The target is the NF-kappa-B inhibitor cactus-like protein of Diprion similis.

Target sequence: MITSDPVINGLVAYFNYFIKMEKSAFEDLFKRDRETGETIFHELAECGALRVLYRIHERTSGAFVNLIQIKNYRGELCTHVAARCHSGIRAINLIEILVLMGADVNERESCGGETVLHTTVFKRDYELAEWLCKHPQINLDARNYGRLTAFQI

Starting binder sequence: MFKDLTEDQKDILQLFVAANEENAVAIAAKLFGKSEEEIEKIIEEFDEYRKRMGDDGPFYDDVFYRR

Modelled complex:
């Protein structure tokens, strides 16, 4: 926000500097593991730490797109980890907050080109599958590397 | 007092394991609005409990996999 008021512009510049510095310090702490390629979001998804994820989103305005879209060395986003390690309402809530924080619900993991929706079919996680199908951003026509949608597998 | 862990204390311990130990104290302090000394005390009490009781069984699952 820019105005002609020098006092207001000074306050805006101060807040922008403060927010940027704190966010940068947080991002430096959230670095990728050298051995596994995992970020903290992969680990939080694996252990199902919903309240920790909510707190990160709350304290930092939730914009971690560059970090949350990193794939681990298995080729998975944190949302794939959530769908693999959890099911039902737990997986739904994990994926919901991760998508809110910038994860692409349609991202394909690197091995088979599968989305989280494909994963739900293999796991027979019908509760998560139903929630994903109703998600406003879902691409129901997404195809894996075998050119199959989640409905064709 | 491990039976009496608050939800924030459980969250801090989950973060500590997820974030690896060198960064975890700083991250937890910032996220929970606590001093690093307070965070270290929570972790230290949990670590002493683990040494006495082992890190297998229901308590570990209660902290890390809440169901």
């Amino acid at each position: 926000m820019i105005t002609s008021d020098p006092v207001i512009n000074g306050l805006v510049a101060y807040f922008n500097y403060f927010i940027k510095m704190e966010k940068s310090a947080f991002e430096d702490l959230f670095k990728r593991d050298r051995e596994t390629g995992e970020t903290i979001f992969h680990e939080l998804a694996e252990c199902g730490a919903l309240r920790v994820l909510y707190r990160i989103h709350e304290r930092t305005s939730g914009a971690f797109v560059n970090l949350i879209q990193i794939k681990n060395y298995r080729g998975e986003l944190c949302t794939h980890v959530a769908a693999r390690c959890h099911s039902g309402i737990r997986a739904i809530n994990l994926i919901e907050i991760l998508v809110l924080m910038g994860a692409d619900v349609n991202e394909r993991e690197s091995c088979g080109g599968e989305t989280v929706l494909h994963t739900t079919v293999f796991k027979r996680d019908y509760e998560l599958a139903e929630w994903l199908c109703k998600h406003p951003q879902i691409n129901l026509d997404a195809r894996n590397y075998g050119r199959l949608t989640a409905f064709q597998i | 007092m491990f039976k009496d862990l608050t939800e924030d204390q459980k969250d801090i311990l989950q973060l500590f394991v997820a974030a690896n130990e060198e960064n975890a104290v700083a991250i937890a302090a910032k996220l929970f609005g606590k001093s690093e000394e307070e965070i270290e005390k929570i972790i230290e009490e949990f670590d002493e409990y683990r040494k006495r009781m082992g890190d297998d069984g229901p308590f570990y699952d209660d902290v890390f996999y809440r169901r």

All structures and effects on binding reported here are computed, not measured in experiments.

## Step 1: Positions 7 and 26

The binder's glutamate 7 (helix 1) changes to tryptophan, and alanine 26 (helix 2) to leucine. Neither has assignable contacts, because the starting design cannot be placed reliably on the target. Against that design, predicted binding is inferior. The variant's placement is also uncertain, so contacts offer no explanation.

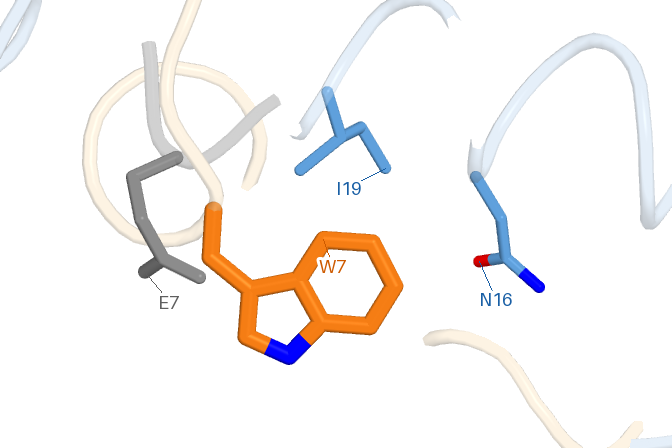
Glutamate 7 to tryptophan near target Asn16 and Ile19, with the old binder overlaid on the new pose (old side chain gray, new orange, target residues blue). In every panel, a dashed line is a polar contact in that particular model; a bond that most other predictions lack is treated as absent in the text.

## Step 2: Positions 11 and 30

In the starting design, aspartate 11 (helix 1) and lysine 30 (helix 2) both change to glutamine. The substitutions leave a weaker predicted binder. Each removes a charge, but with no dependable pose the cause stays unknown.

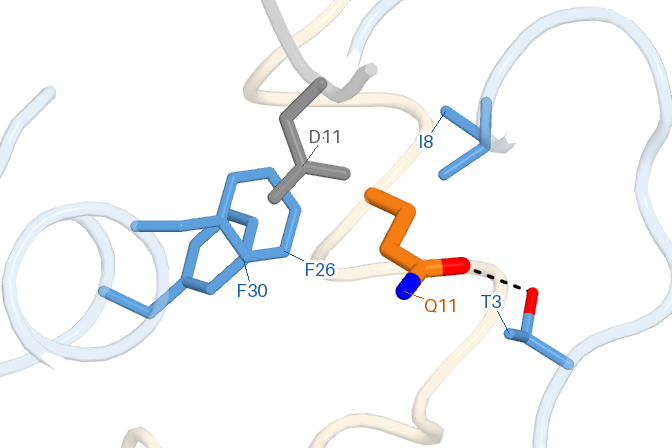
Aspartate 11 to glutamine near target Thr3, Ile8, Phe26 and Phe30, with the old binder overlaid on the new pose.

## Step 3: Positions 30 and 32

Lysine 30 and phenylalanine 32, in helix 2 of the still unplaced starting design, both change to tyrosine. For predicted binding the pair is highly beneficial, giving the best design so far. A defined pose appears, with Tyr30 against target Phe15 and Tyr32 against target Arg55. Tyrosine rings suit both aromatic neighbors and arginine's flat guanidinium group, which may anchor the helix, though neither substitution is tested alone.

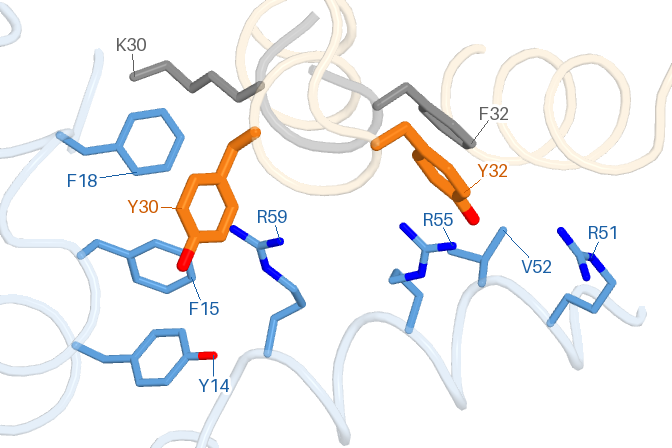
Lysine 30 and phenylalanine 32 to tyrosine, with target residues including Phe15, Arg55 and Arg59.

## Step 4: Positions 18, 38 and 65

Alanine 18 changes to valine, glutamate 38 to leucine and tyrosine 65 to arginine. Ala18 (helix 1) rests on target Glu43 and Leu44, while Glu38 (helix 3) has no lasting contact. Tyr65 (helix 4) meets target Gly48 and Arg90 and shares a backbone hydrogen bond with Cys47.

Modelled binding falls below that of the best design so far. The pose shifts: Val18 keeps the same partners, Leu38 gains none, and Arg65 only grazes target Arg90. Lost helix 4 contacts and repulsion between the arginines may contribute.

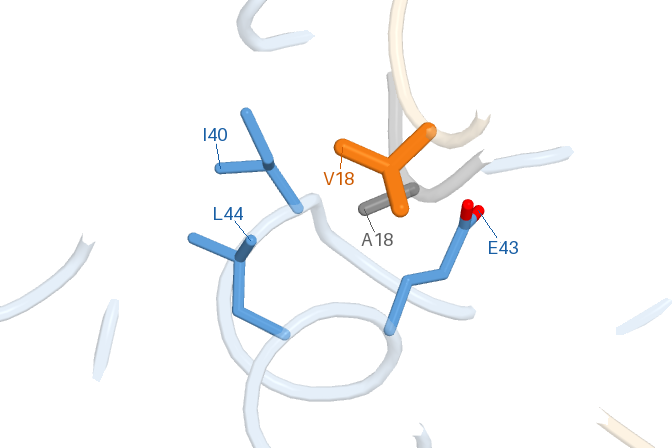
Alanine 18 to valine, with target Ile40, Glu43 and Leu44.

## Step 5: Positions 11 and 64

Aspartate 11 changes to asparagine, and phenylalanine 64 (helix 4) to methionine. Asp11 lies against target Arg51 and Val52, forming a salt bridge with the arginine, while Phe64 brushes target Cys47. The result is a much weaker predicted binder, with no reliable pose. Asparagine keeps aspartate's size but not its charge, so the lost salt bridge is a plausible cause, although Met64 may share responsibility.

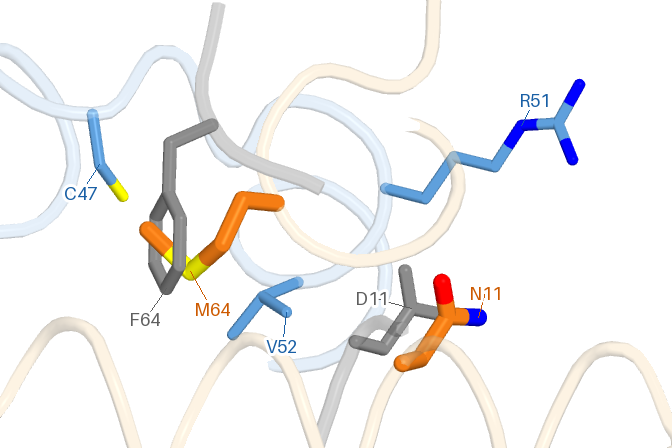
Aspartate 11 to asparagine and phenylalanine 64 to methionine, with target Cys47, Arg51 and Val52.

## Step 6: Positions 27 and 31

In helix 2, isoleucine 27 changes to valine and leucine 31 to proline. Ile27 contacts target Leu29. Leu31 sits among target Arg55, Ile56 and Arg59, its backbone hydrogen-bonded to Arg55. For computed binding the pair is very harmful, and the binder's placement becomes uncertain. Proline lacks the amide hydrogen that a helix uses and probably distorts this closely engaged segment.

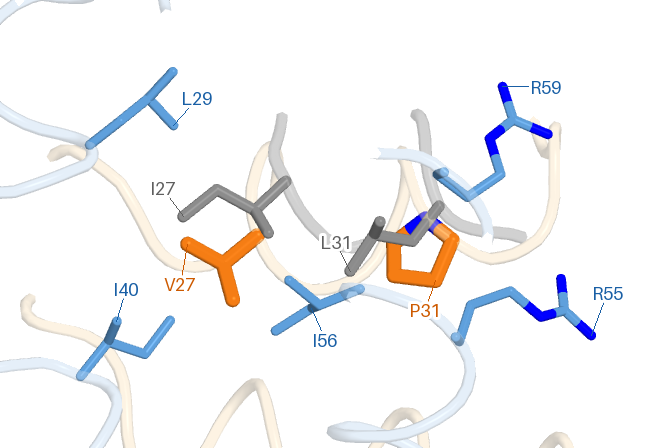
Leucine 31 to proline and isoleucine 27 to valine, overlaid on the earlier pose near target Leu29, Arg55, Ile56 and Arg59.

## Step 7: Positions 21 and 27

Glutamate 21, a loop residue without a stable partner, changes to threonine, and isoleucine 27, on target Leu29, to valine. Predicted binding is superior, and both substitutions are carried forward.

Thr21 touches target Leu29, and Val27 contacts target Phe26 and Leu29. Thr21 and binder Asn23 gain hydrogen bonds to target Asp28, as does Tyr30 to the backbone of target Arg59. Binder Tyr65 loses its contacts, however, and Arg66 nears the like-charged target Arg51. A neutral hydroxyl plausibly suits Asp28 better than another acid does. Valine's acceptance here also implicates proline in step 6.

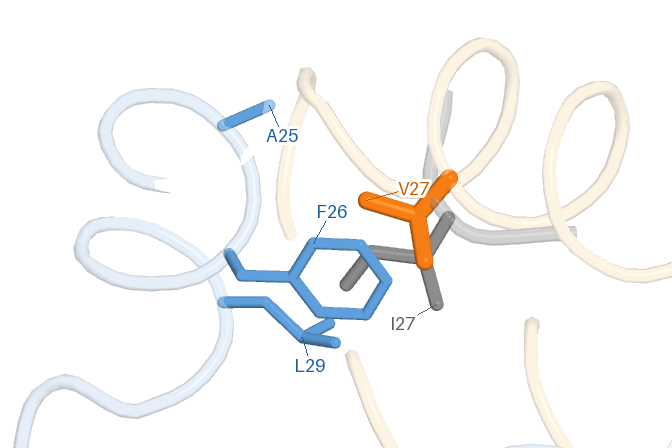
Isoleucine 27 to valine, with target Ala25, Phe26 and Leu29.

## Step 8: Positions 18 and 32

Alanine 18, against target Glu43, changes to lysine, and tyrosine 32, against target Arg55, to proline. The binder is predicted to be far weaker and has no settled pose. Lysine could in principle pair with Glu43, but it may be too long for the site, and proline may disrupt helix 2.

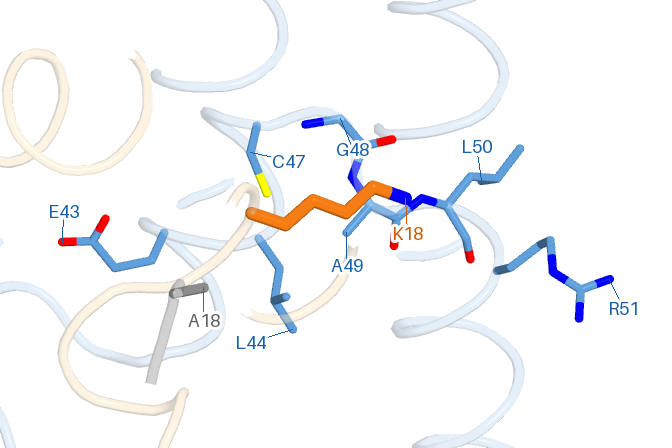
Alanine 18 to lysine, overlaid on the earlier pose near target Glu43, Leu44 and Cys47.

## Step 9: Positions 18, 19 and 23

Alanine 18 changes to valine, alanine 19 to proline and asparagine 23 to glycine. Ala18 contacts target Glu43, Ala19 skims target Leu29 and Ile40, and Asn23 (helix 2) hydrogen-bonds to target Asp28. Together the substitutions severely harm modelled binding.

Val18 adds target Ile40, but Pro19 and Gly23 only graze target Asp33 and Ala25, respectively, and binder Phe64 leaves target Cys47. Strain in helix 1 and the missing Asp28 bond are likely contributors.

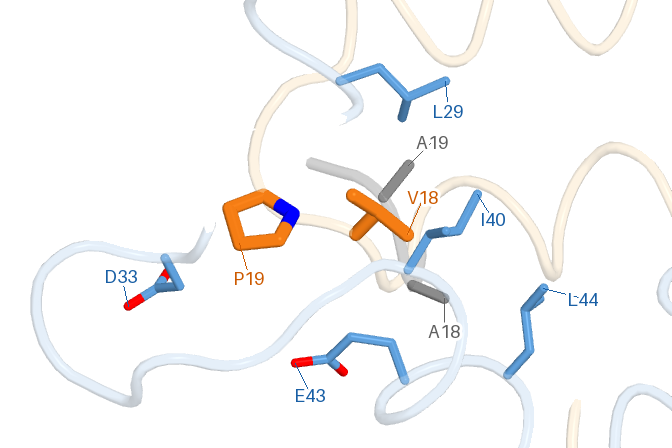
Alanine 18 to valine and alanine 19 to proline, with target Leu29, Asp33, Ile40, Glu43 and Leu44.

## Step 10: Positions 8 and 23

Aspartate 8 (helix 1), salt-bridged to target Arg51 and Arg55, changes to glutamine, and asparagine 23, bonded to target Asp28, to isoleucine. Against the best design so far, predicted binding is far inferior, and no trustworthy pose remains. Glutamine cannot form salt bridges, nor isoleucine side-chain hydrogen bonds, so separate polar anchors probably fail together.

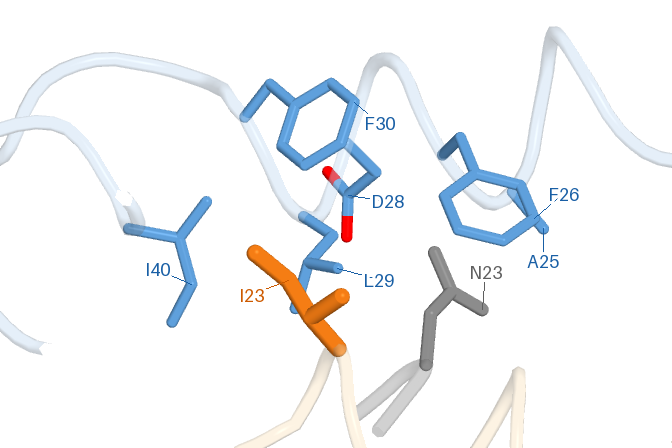
Asparagine 23 to isoleucine, overlaid on the earlier pose near target Ala25, Asp28 and Leu29.

## Step 11: Positions 7, 21 and 31

Glutamate 7 changes to glutamine, threonine 21 to aspartate and leucine 31 to methionine. On the target, Glu7 touches Arg51, Thr21 bonds to Asp28, and Leu31 engages Arg55, Ile56 and Arg59. The substitutions leave a much weaker computed binder that cannot be placed with confidence. Repulsion between Asp21 and target Asp28 is one possible reason, inseparable from the other changes.

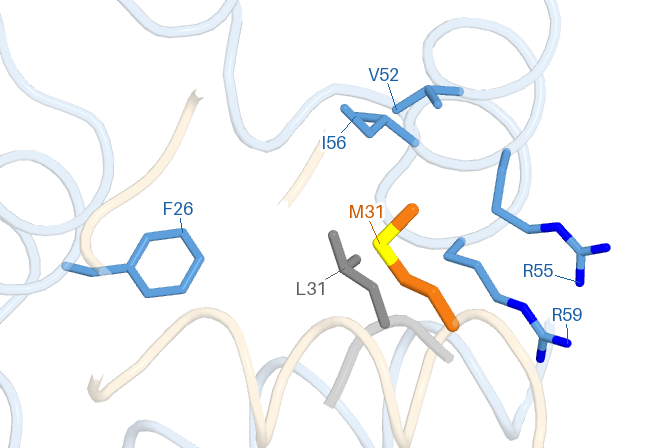
Leucine 31 to methionine, with target Phe26, Val52, Arg55, Ile56 and Arg59.

## Step 12: Positions 30 and 31

Tyrosine 30 changes to tryptophan, and leucine 31 to methionine. Tyr30 contacts target Phe18 and Arg59, bonding to the latter's backbone, and Leu31 lies on target Arg55, Ile56 and Arg59. The pair is harmful to predicted binding.

Trp30 meets target Phe26 and Arg59 without that hydrogen bond. Met31 trades packing on Arg59 for a backbone bond to it, and binder Gln14 loses target Cys47. Tyrosine's hydroxyl and leucine's branched shape may fit this patch better.

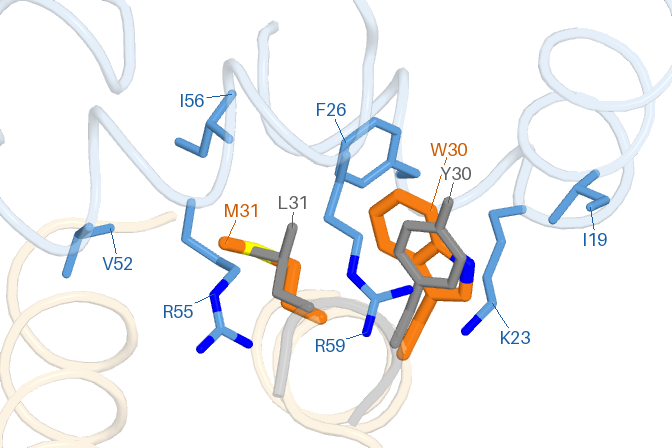
Tyrosine 30 to tryptophan and leucine 31 to methionine, with target residues including Phe26, Arg55, Ile56 and Arg59.

## Step 13: Positions 2, 28 and 67

Phenylalanine 2 changes to methionine, alanine 28 to leucine and arginine 67 to glutamine. Ala28 is in helix 2 and the others in terminal loops, and none consistently touches the target. Computed binding is superior, making this the best design so far.

Of the new residues, only Gln67 reaches the target, lightly, at Arg90. Elsewhere, Leu15 gains target Leu44, Tyr65 bonds to target Glu46 and the Tyr30 backbone to target Arg59, while Ala18 loosens from target Glu43. The benefit seems indirect and cannot be assigned to one substitution.

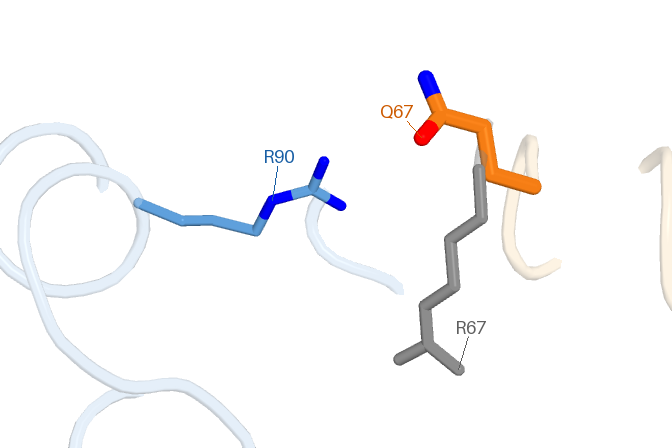
Arginine 67 to glutamine, with target Arg90.

## Step 14: Positions 7 and 26

Glutamate 7, against target Arg51, changes to leucine, and alanine 26, without a steady partner, to glutamate. This leaves a far weaker predicted binder.

Leu7 still touches Arg51. Glu26 contacts target Met21, Glu22 and Ala25, bonding to the Glu22 backbone. However, Asp8 loses its salt bridge to target Arg51, Phe64 its contact with target Cys47, and Tyr65 its bond to target Glu46. The added contacts apparently fail to offset these losses.

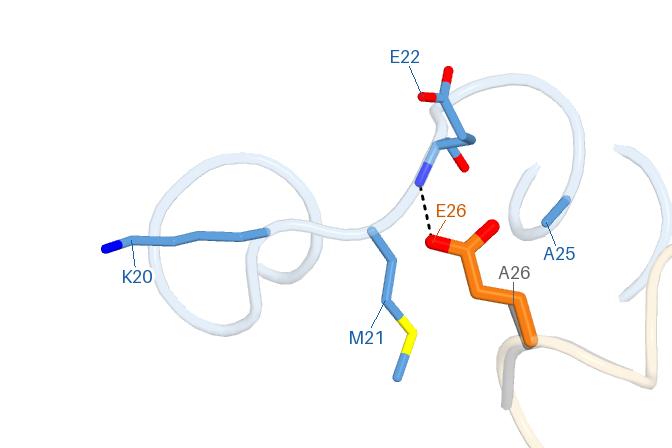
Alanine 26 to glutamate, with target Lys20, Met21, Glu22 and Ala25.

## Step 15: Positions 23 and 33

Asparagine 23, bonded to target Asp28, changes to glycine, and glycine 33, a loop residue with no persistent contact, to aspartate. For modelled binding the pair is essentially inconsequential, and it is not kept.

Asp33 forms salt bridges with target Arg55 and Arg59, but Gly23 gives up Asp28. Binder Asp8, Tyr30 and Tyr65 also lose interactions with target Arg55, Arg59 and Glu46, respectively. Gains and losses may cancel.

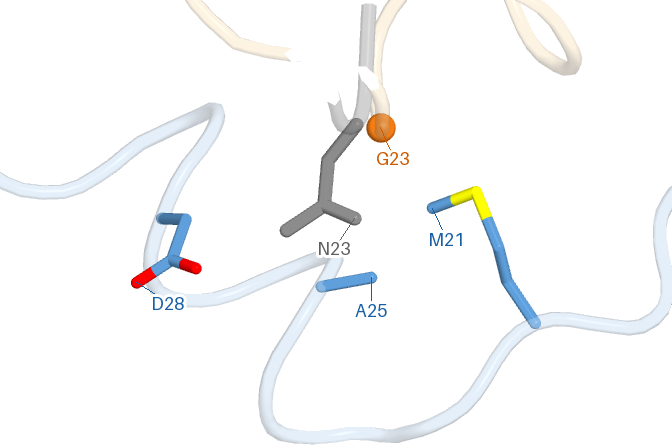
Asparagine 23 to glycine, with target Met21, Ala25 and Asp28.

## Step 16: Positions 33 and 62

Glycine 33 changes to aspartate, and aspartate 62 (helix 4) to glutamate. Neither original residue holds a steady target contact. Predicted binding is superior to that of the best design so far, and both are retained.

Asp33 again bridges target Arg55 and Arg59, and the Leu31 backbone bonds to Arg59, while binder Asp8 releases Arg55. Glu62 stays unengaged. Comparison with step 15 suggests that the new salt bridges help when Asn23 is preserved, although a role for Glu62 is not excluded.

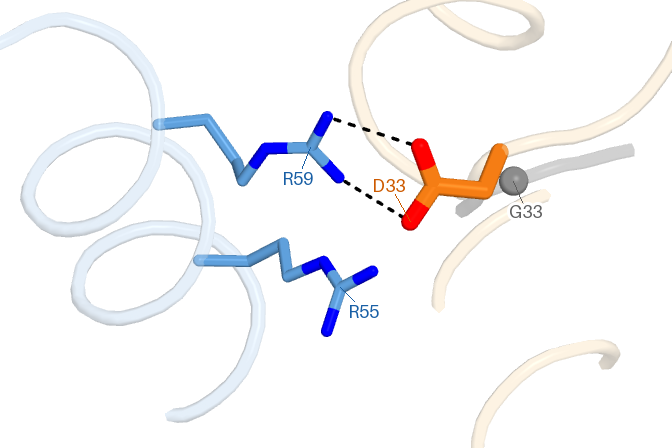
Glycine 33 to aspartate, with target Arg55 and Arg59.

## Step 17: Positions 19 and 33

Alanine 19, lightly touching target Leu29 and Ile40, changes to proline, and aspartate 33, paired with target Arg55 and Arg59, to glutamine. The binder is expected to be much weaker, and its pose is unresolved. Either the lost charge or a proline in helix 1 could be responsible.

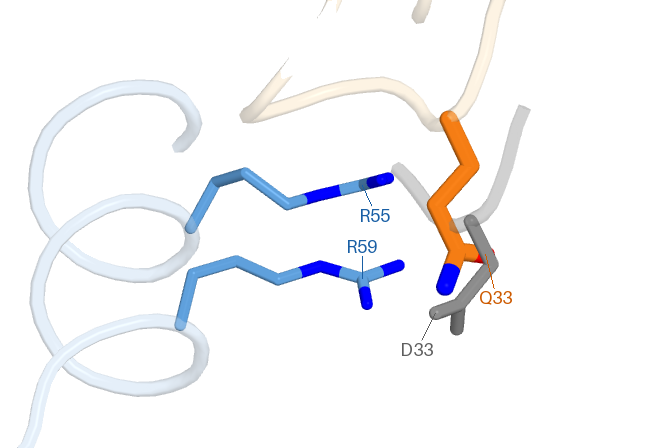
Aspartate 33 to glutamine, with target Arg55 and Arg59.

## Step 18: Positions 7 and 18

Glutamate 7, on target Arg51, changes to leucine, and alanine 18, now just brushing target Ile40, Glu43 and Leu44, to valine. The pair harms computed binding.

Leu7 retains Arg51, and Val18 presses more closely on its neighbors, while Phe64 loses target Glu43. As in step 14, Asp8 and Tyr65 lose their bonds to target Arg51 and Glu46. That repetition casts suspicion on Leu7, though Val18 also appears only in poorer variants.

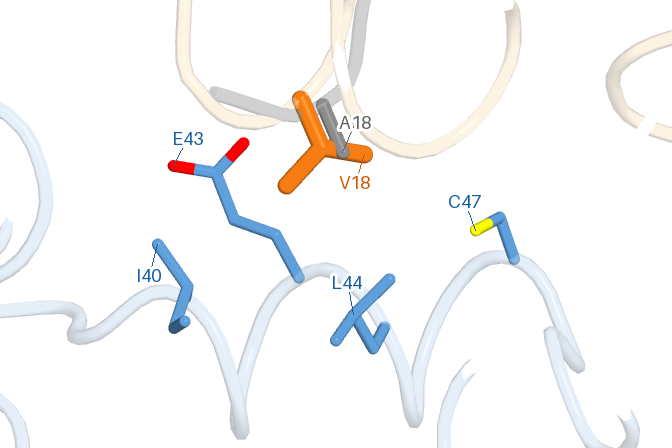
Alanine 18 to valine, with target Ile40, Glu43, Leu44 and Cys47.

## Step 19: Positions 11 and 14

In helix 1, aspartate 11 changes to tyrosine and glutamine 14 to tryptophan. Asp11 pairs with target Arg51 and touches Val52, while Gln14 rests on target Cys47 and Ala49. Predicted binding is far inferior to that of the best design so far, with no dependable pose. The large rings probably crowd this face, and the salt bridge is forfeited, as in step 5.

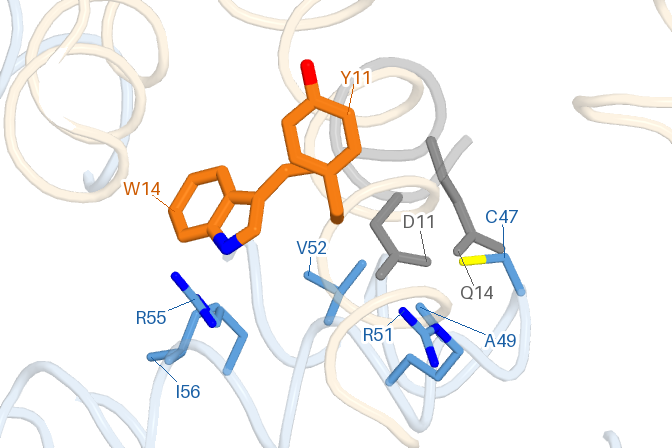
Aspartate 11 to tyrosine and glutamine 14 to tryptophan, overlaid on the earlier pose near target Cys47, Ala49, Arg51 and Val52.

## Final design and target preferences

The best design overall comes from step 16 and carries the substitutions of steps 3, 7, 13 and 16. Its interface is confidently modelled, and its predicted binding far exceeds that of the start.

Final binder sequence: MMKDLTEDQKDILQLFVAANTENAVAVLAYLYDKSEEEIEKIIEEFDEYRKRMGDDGPFYDEVFYRQ

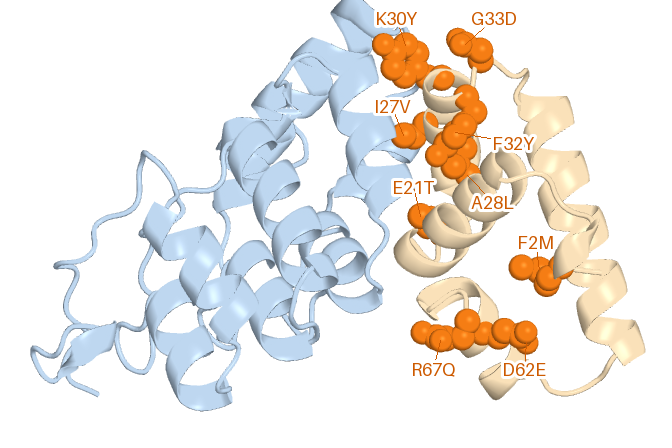
The final complex, with the target pale blue, the binder pale orange and side chains that differ from the start as orange spheres.

The predictions favor acidic binder residues facing the target's helical run of arginines: Asp8 and Asp11 paired with Arg51, Glu7 alongside, and Asp33 paired with Arg55 and Arg59. Near target Asp28, they favor small, neutral polar side chains, as in Thr21 and Asn23.

Aliphatic residues supply the modelled packing, with Leu15 on target Ile40, Leu44 and Val52, Val27 on target Leu29, and Leu31 on target Ile56. Aromatic residues complete the interface, with Tyr30 and Tyr32 against target Arg59 and Arg55, and Phe64 and Tyr65 beside target Glu46 and Cys47.

Because substitutions always come in groups, individual preferences remain inferences. Within that limit, the predictions argue against proline in helices 1 and 2, neutralizing the arginine-facing acids, an acid at position 21, and larger side chains at positions 14 and 18.